A nanobody against a bacterial DUF1801 domain-containing protein

The nanobody covers a helical stretch near the N-terminus of a bacterial DUF1801 domain-containing protein, where charged side chains lie beside hydrophobic ones. All structures and binding effects here are model predictions, and experiments might show otherwise.

Target sequence: MTTDAVAALLEDIRVLGENQHQLVQTVRMHLCHLFPAIKEEVKYGGIVFSQDGPFCGVYAYTQHVSVELSQGAKIRDAWGFLQGSGQFRRHLKLRCMADVAQQHLDDYLLLAYQATKH

Starting nanobody: QVQLQESGGGLVQAGGSLRLSCAASGRTSSIGAMGWFRQAPGKEREFVAAISRSGRITKYVDSVKGRFTISRDNSKNTVYLEMNSLKPEDTAVYYCGALLPGVTGVKRASEYAYWGQGTQVTVSS

Computed backbone of the complex, before any changes:
């Protein structure tokens, strides 16, 4: 059921844009590598990722892909890439493949998971 | 294994409207995104509009934005192109195409696995 929903969403993202599709798939691969027990669920028009509870999501838009960190406000943002001003959530805005490394995606994903433990 | 059949073309005065239909039959479970292309005499086949399998995501060439609407009814395996405010430059043979699931490049005609026979749209001035 969840696998079918993710596949259907990915087909929508292919139509939205090839760049967005590639970025979403890359984020998914990084999460599966960092968190081998990760679960995916389609929610809010994107994919929510959970390991011991939800901690991030990925959302494709017309000009970028957003990686939302559920407790991102708790992260001390050493590199300055977190965006958003709400009480809990922050996000990374990825526009191209180079942003994955340049914005320290893996580091933020690990921090995002740790932020949900407390 | 998939057959596409367009209908709804014709002759219309500038400013008028037409609605094209593209009915799919055969192994329709193997169809992903669908699109409309058009070809005027002496020109290459041009992307017009595409719609995702779910129907939620649409794309249009800039020259038709605001005038054309693509939609689909999966219960009837049919895709529609509602054309309003038609101009003489819209005159062309309109083709419906279908992509296999997982295929990228909705704007590229070379990526489409199935095509209809085309329907003529003529817009007089």

Numbering runs sequentially along each chain rather than by an antibody scheme. At the start, the binder's CDR2 loop meets target Asp12, Val15 and Leu16, while CDR3 meets target Glu11, Arg14, Val15 and Glu18. Every swap is made in the binder, on the best design so far, called the current lead.

1. G102N+A109D alters CDR3, where the Gly102 backbone hydrogen-bonds to target Glu11 and Arg14 and Ala109 has no lasting contact. Where these swaps are made, predicted affinity falls steeply, and no reliable binding pose emerges. A side chain at 102 may crowd the close backbone approach, but the effects of the two swaps cannot be separated.

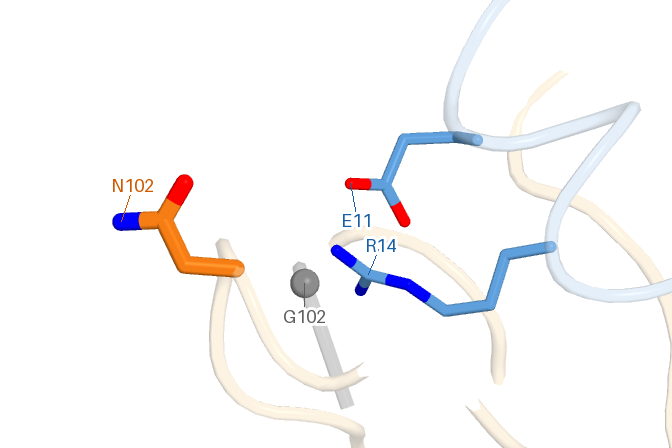
G102N with target Glu11 and Arg14, showing the old side chain in gray, the new one in orange and target residues in blue. The close-ups each come from a single predicted structure, whose polar contacts are dashed; only those that persist from model to model count as bonds in the text.

2. G102S+V106D changes the same glycine along with Val106, which rests against target Val15. If both go ahead, the current lead is expected to remain by far the better binder. The variant cannot be placed with confidence. Aspartate is a poor chemical partner for valine, though the loss of glycine could matter as much.

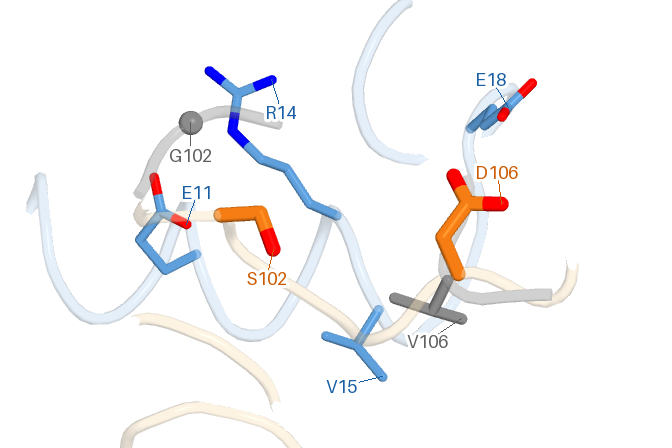
G102S+V106D laid onto the earlier pose, with target Glu11, Arg14, Val15 and Glu18.

3. S52G removes a CDR2 side chain that hydrogen-bonds to target Asp12 and fits against Asp12 and Val15. The predicted outcome is a much looser binder, with no dependable pose. Glycine offers no hydroxyl to the carboxylate and makes the loop more flexible, either of which could explain the loss.

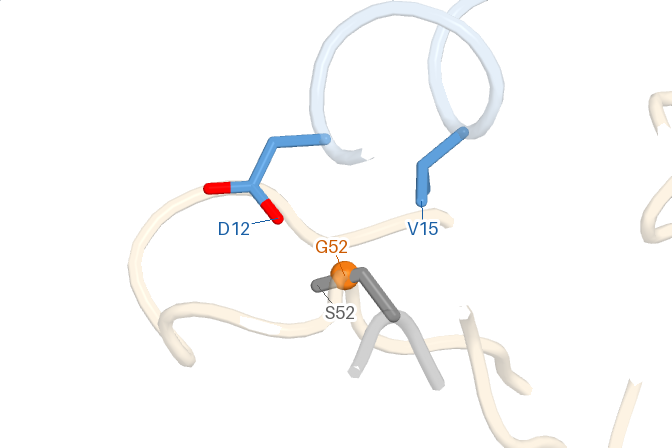
S52G with target Asp12 and Val15.

4. V103T replaces a CDR3 valine that only grazes target Arg14. This variant is predicted to bind more strongly, and it becomes the current lead. Thr103 also just brushes Arg14, so contacts do not explain the gain. A polar side chain of similar shape may simply suit an exposed position better.

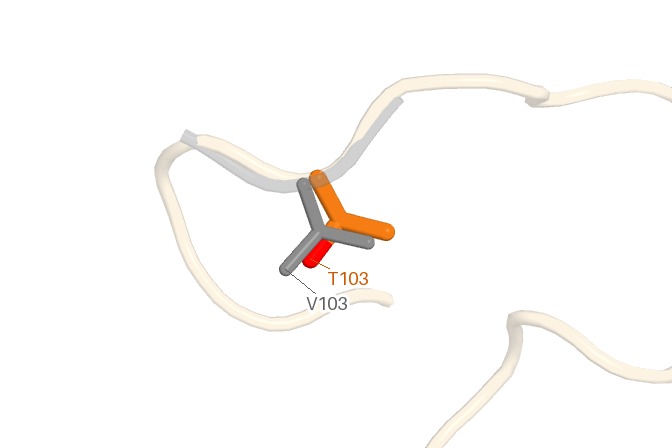
V103T, with no target residue close enough to be drawn.

5. S52D puts a carboxylate in place of the serine hydroxyl bonded to target Asp12. By the model's reckoning, the variant is a far weaker binder than the current lead. Its position on the target is uncertain. Aspartate probably both forfeits the hydrogen bond and repels Asp12.

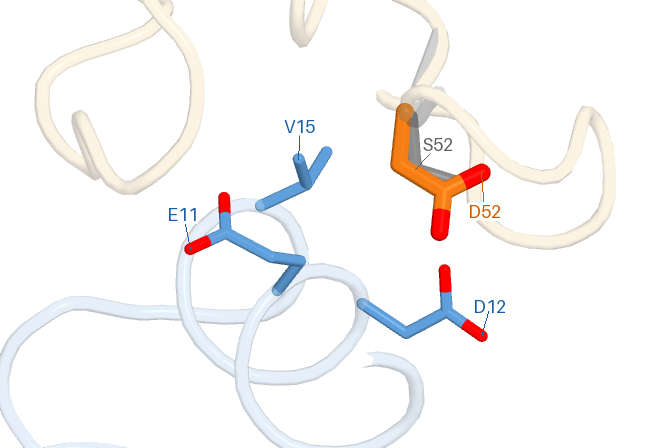
S52D laid onto the earlier pose, with target Glu11, Asp12 and Val15.

6. G102V+R108F replaces the glycine bonded to target Glu11 and Arg14, together with the CDR3 arginine that forms a salt bridge to target Glu18. With these swaps, computed affinity drops sharply, and no convincing pose remains. Branched valine may obstruct the backbone, and phenylalanine cannot pair with a charge. Either could be responsible.

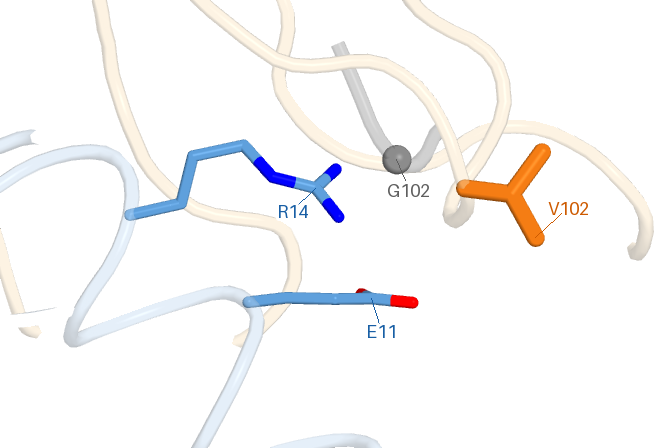
G102V with target Glu11 and Arg14.

7. T103H+R108K changes the threonine that skims target Arg14 and the arginine paired with target Glu18. If the pair is adopted, the current lead is predicted to stay the better binder. Neither new residue holds a contact, and binder Thr104 and Gly105 also lose touch with Glu18. Lysine keeps the charge but may lack arginine's reach, or histidine may shift the loop.

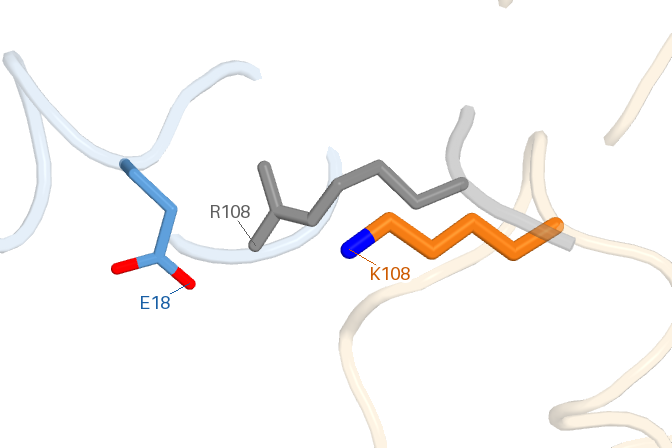
R108K with target Glu18.

8. S54N exchanges another CDR2 serine that hydrogen-bonds to target Asp12. The prediction is for much looser binding, and the model settles on no trustworthy pose. Asparagine can donate hydrogen bonds, but its longer amide probably cannot reproduce the geometry of a short hydroxyl.

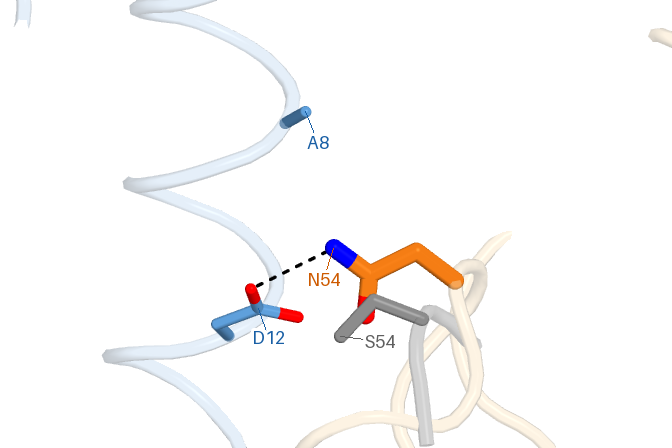
S54N with target Ala8 and Asp12.

9. S52F places an aromatic ring where serine nestles against target Asp12 and Val15. The variant is expected to bind far more weakly than the current lead, and it has no credible pose. The ring likely overfills the space while leaving Asp12 without the hydroxyl it bonded to.

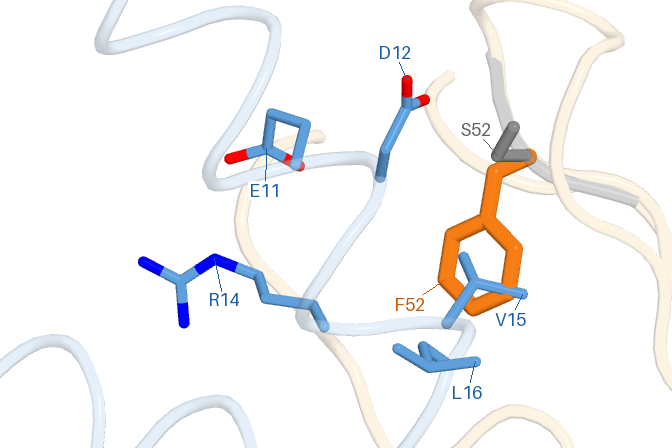
S52F laid onto the earlier pose, with target Glu11, Asp12, Arg14, Val15 and Leu16.

10. K59M replaces a CDR2 lysine that lies across target Val15 and Leu16 and hydrogen-bonds to the Leu16 backbone. By the model's estimate, this is a stronger binder, and it becomes the current lead. Met59 keeps the packing without the hydrogen bond, probably suiting this hydrophobic patch because it brings no charge. The backbones of binder Arg53 and Ser54 now bond to target Asp12, and binder Arg56 reaches target Leu9. Meanwhile Thr104, Gly105 and Arg108 let go of target Glu18, so those contacts appear dispensable.

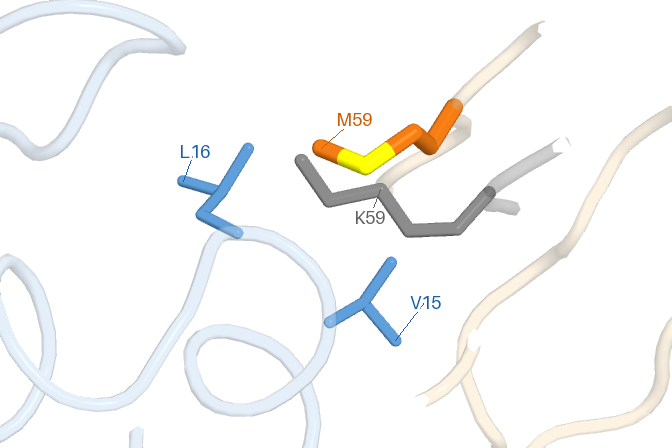
K59M with target Val15 and Leu16.

11. M59K+G105N reverts the methionine on target Val15 and Leu16 and replaces a CDR3 glycine that now has no stable contact. Where both are made, modelled affinity plunges and the pose becomes unreliable. The previous lead bound in the model with Lys59 and differs from this variant only at 105, which implicates the asparagine. The loop may need glycine's backbone freedom there.

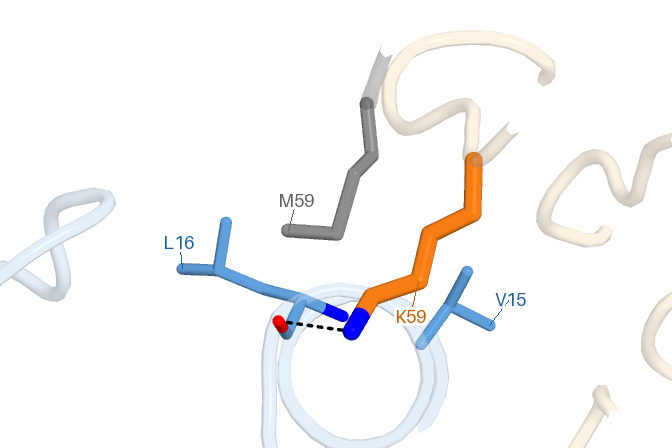
M59K with target Val15 and Leu16.

12. S54T adds a methyl group to the serine that bonds to target Asp12 through both backbone and side chain. If this swap goes ahead, the current lead is expected to be roughly matched, so it stays. Thr54 keeps those bonds and also presses against Asp12. Retaining a short hydroxyl probably explains why threonine is tolerated where asparagine is not.

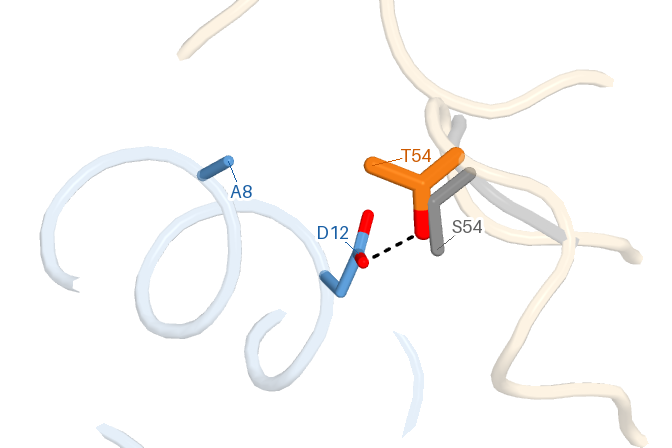
S54T with target Ala8 and Asp12.

13. S54R+T104N replaces that same serine at target Asp12 and the CDR3 threonine that leans on target Arg14. The computed outcome is a far looser binder. Arg54 touches target Ala8 and forms a salt bridge to Asp12, Asn104 bonds to Arg14 and touches Glu18, and Arg108 regains its Glu18 salt bridge. However, the Arg53 backbone bond to Asp12 disappears, as does the packing of Arg56 against Leu9 and Asp12. The new salt bridges may not compensate for a disturbed CDR2, though neither swap is isolated.

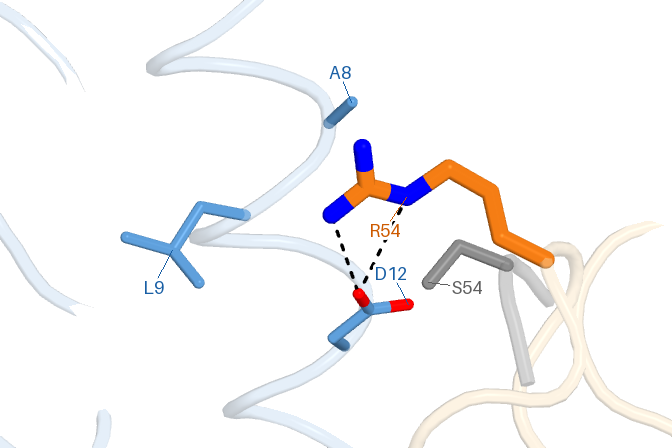
S54R with target Ala8, Leu9 and Asp12.

14. S52K+R56Q changes the serine at target Asp12 and Val15, and the arginine that forms a salt bridge to Asp12 and lies against Leu9. The variant is predicted to show much weaker binding, with no well-defined pose. Lysine may be too long for position 52 despite its complementary charge, and glutamine cannot form the salt bridge. Their separate shares are unknown.

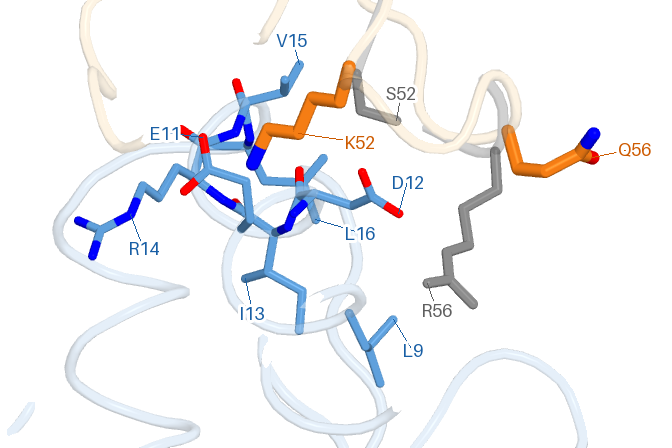
S52K+R56Q laid onto the earlier pose, with target Leu9, Glu11, Asp12, Ile13, Arg14, Val15 and Leu16.

15. G102P stiffens CDR3 at the glycine whose backbone bonds to target Glu11 in the current lead. As the model reckons it, the variant is a weaker binder. Pro102 only grazes Glu11 and Arg14. Binder Thr103 takes up bonding to Glu11 and contact with Arg14, while Thr104 leaves Arg14. Proline has no backbone NH and little flexibility, and the rearranged loop apparently compensates only in part.

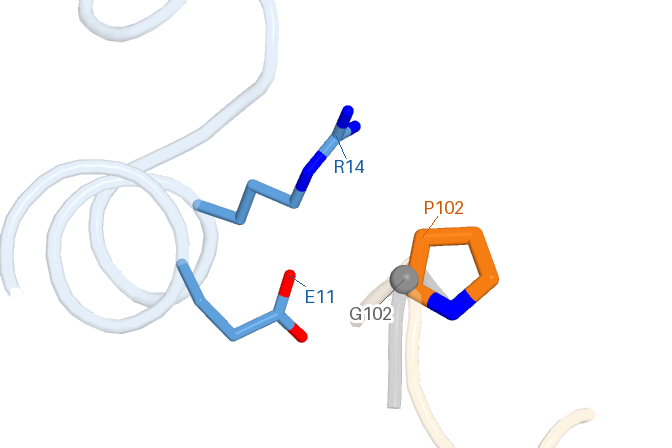
G102P with target Glu11 and Arg14.

16. S54T+T104S combines threonine at the serine bonded to target Asp12 with a trimming of the threonine against target Arg14. Where both are made, predicted affinity climbs, and the variant becomes the current lead. Thr54 bonds to and packs against Asp12 as in variant 12, while Ser104 now touches and hydrogen-bonds to target Glu18. Because S54T alone was neutral, the gain points to T104S, at least alongside Thr54. Losing the methyl may let the hydroxyl turn toward the carboxylate.

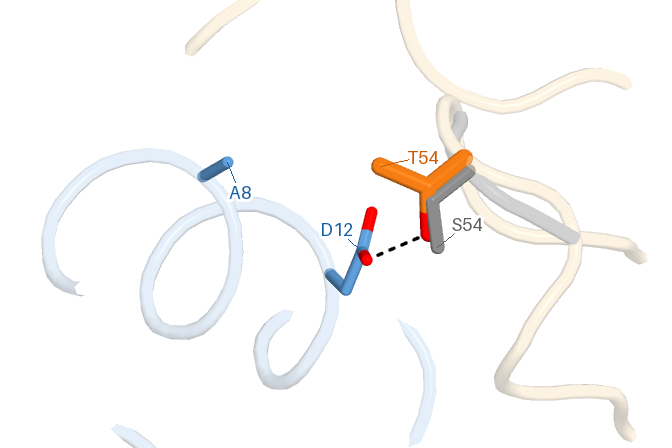
S54T with target Ala8 and Asp12.

17. P101L+E111S replaces a CDR3 proline that brushes target Glu11 and a CDR3 glutamate with no persistent contact. If both go ahead, the variant is predicted to match the current lead, which is kept. Leu101 sits against Glu11, and Ser111 stays clear of the target. A hydrophobic side chain may gain little from touching an exposed charged residue.

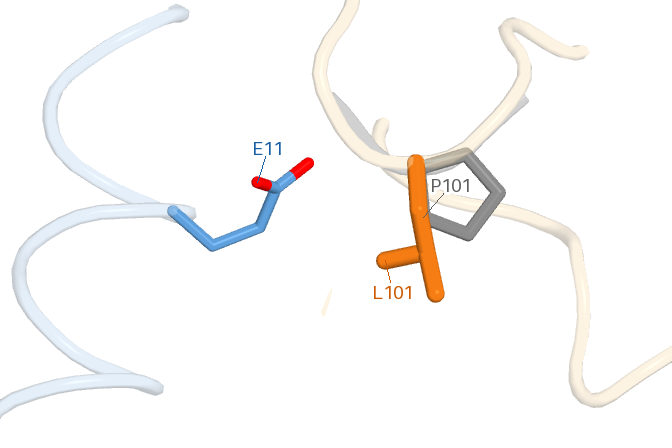
P101L with target Glu11.

18. E111S alone removes the charge from that glutamate, which makes no regular contact with the target. The predicted outcome is binding on par with the current lead, which again stays. Ser111 remains uninvolved, so the position seems to matter little. By comparison, P101L also contributes little in variant 17.

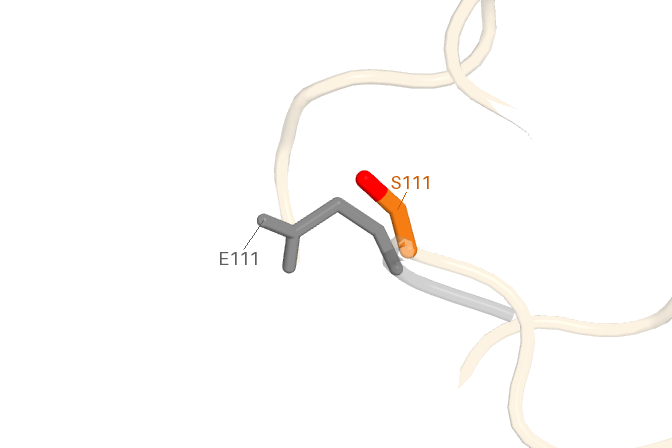
E111S, with no target residue close enough to be drawn.

The best design overall is variant 16, carrying S54T+K59M+V103T+T104S. It is predicted to bind far better than the starting nanobody, with a confidently modelled interface.

Final nanobody: QVQLQESGGGLVQAGGSLRLSCAASGRTSSIGAMGWFRQAPGKEREFVAAISRTGRITMYVDSVKGRFTISRDNSKNTVYLEMNSLKPEDTAVYYCGALLPGTSGVKRASEYAYWGQGTQVTVSS

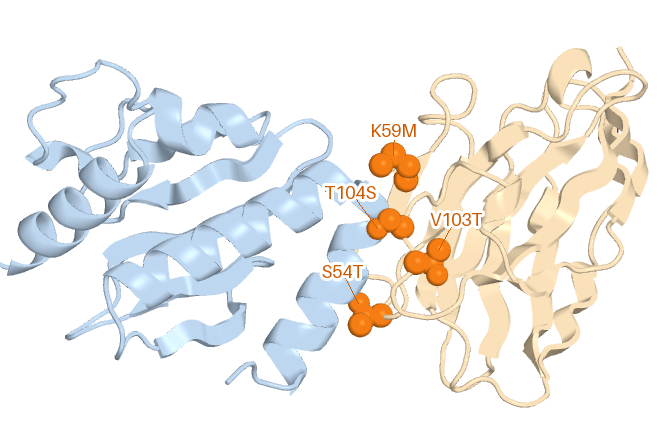
The final complex, with the target in pale blue, the binder in pale orange and side chains that differ from the start as orange spheres.

The predictions favor a binder that surrounds target Asp12 with closely fitted CDR2 partners: serine at 52, serine or threonine at 54, the backbone at 53 and 54, and a salt bridge from Arg56. Beside this polar center, they favor hydrophobic cover for target Val15 and Leu16, with methionine preferred to lysine at 59. Binder Ile57 and Val106 complete that cover, though neither is tested alone. In CDR3, the favored choices are glycine at 102 for a backbone bond to target Glu11, threonine at 103, serine at 104 to meet target Glu18, and probably glycine at 105. Positions 101 and 111 tolerate the swaps tried.

The predictions argue against removing the hydroxyl at 52 or 54, bringing bulk or negative charge into that cluster, and stiffening the loop at 102. They also caution against pursuing extra salt bridges at the expense of the CDR2 fit around Asp12.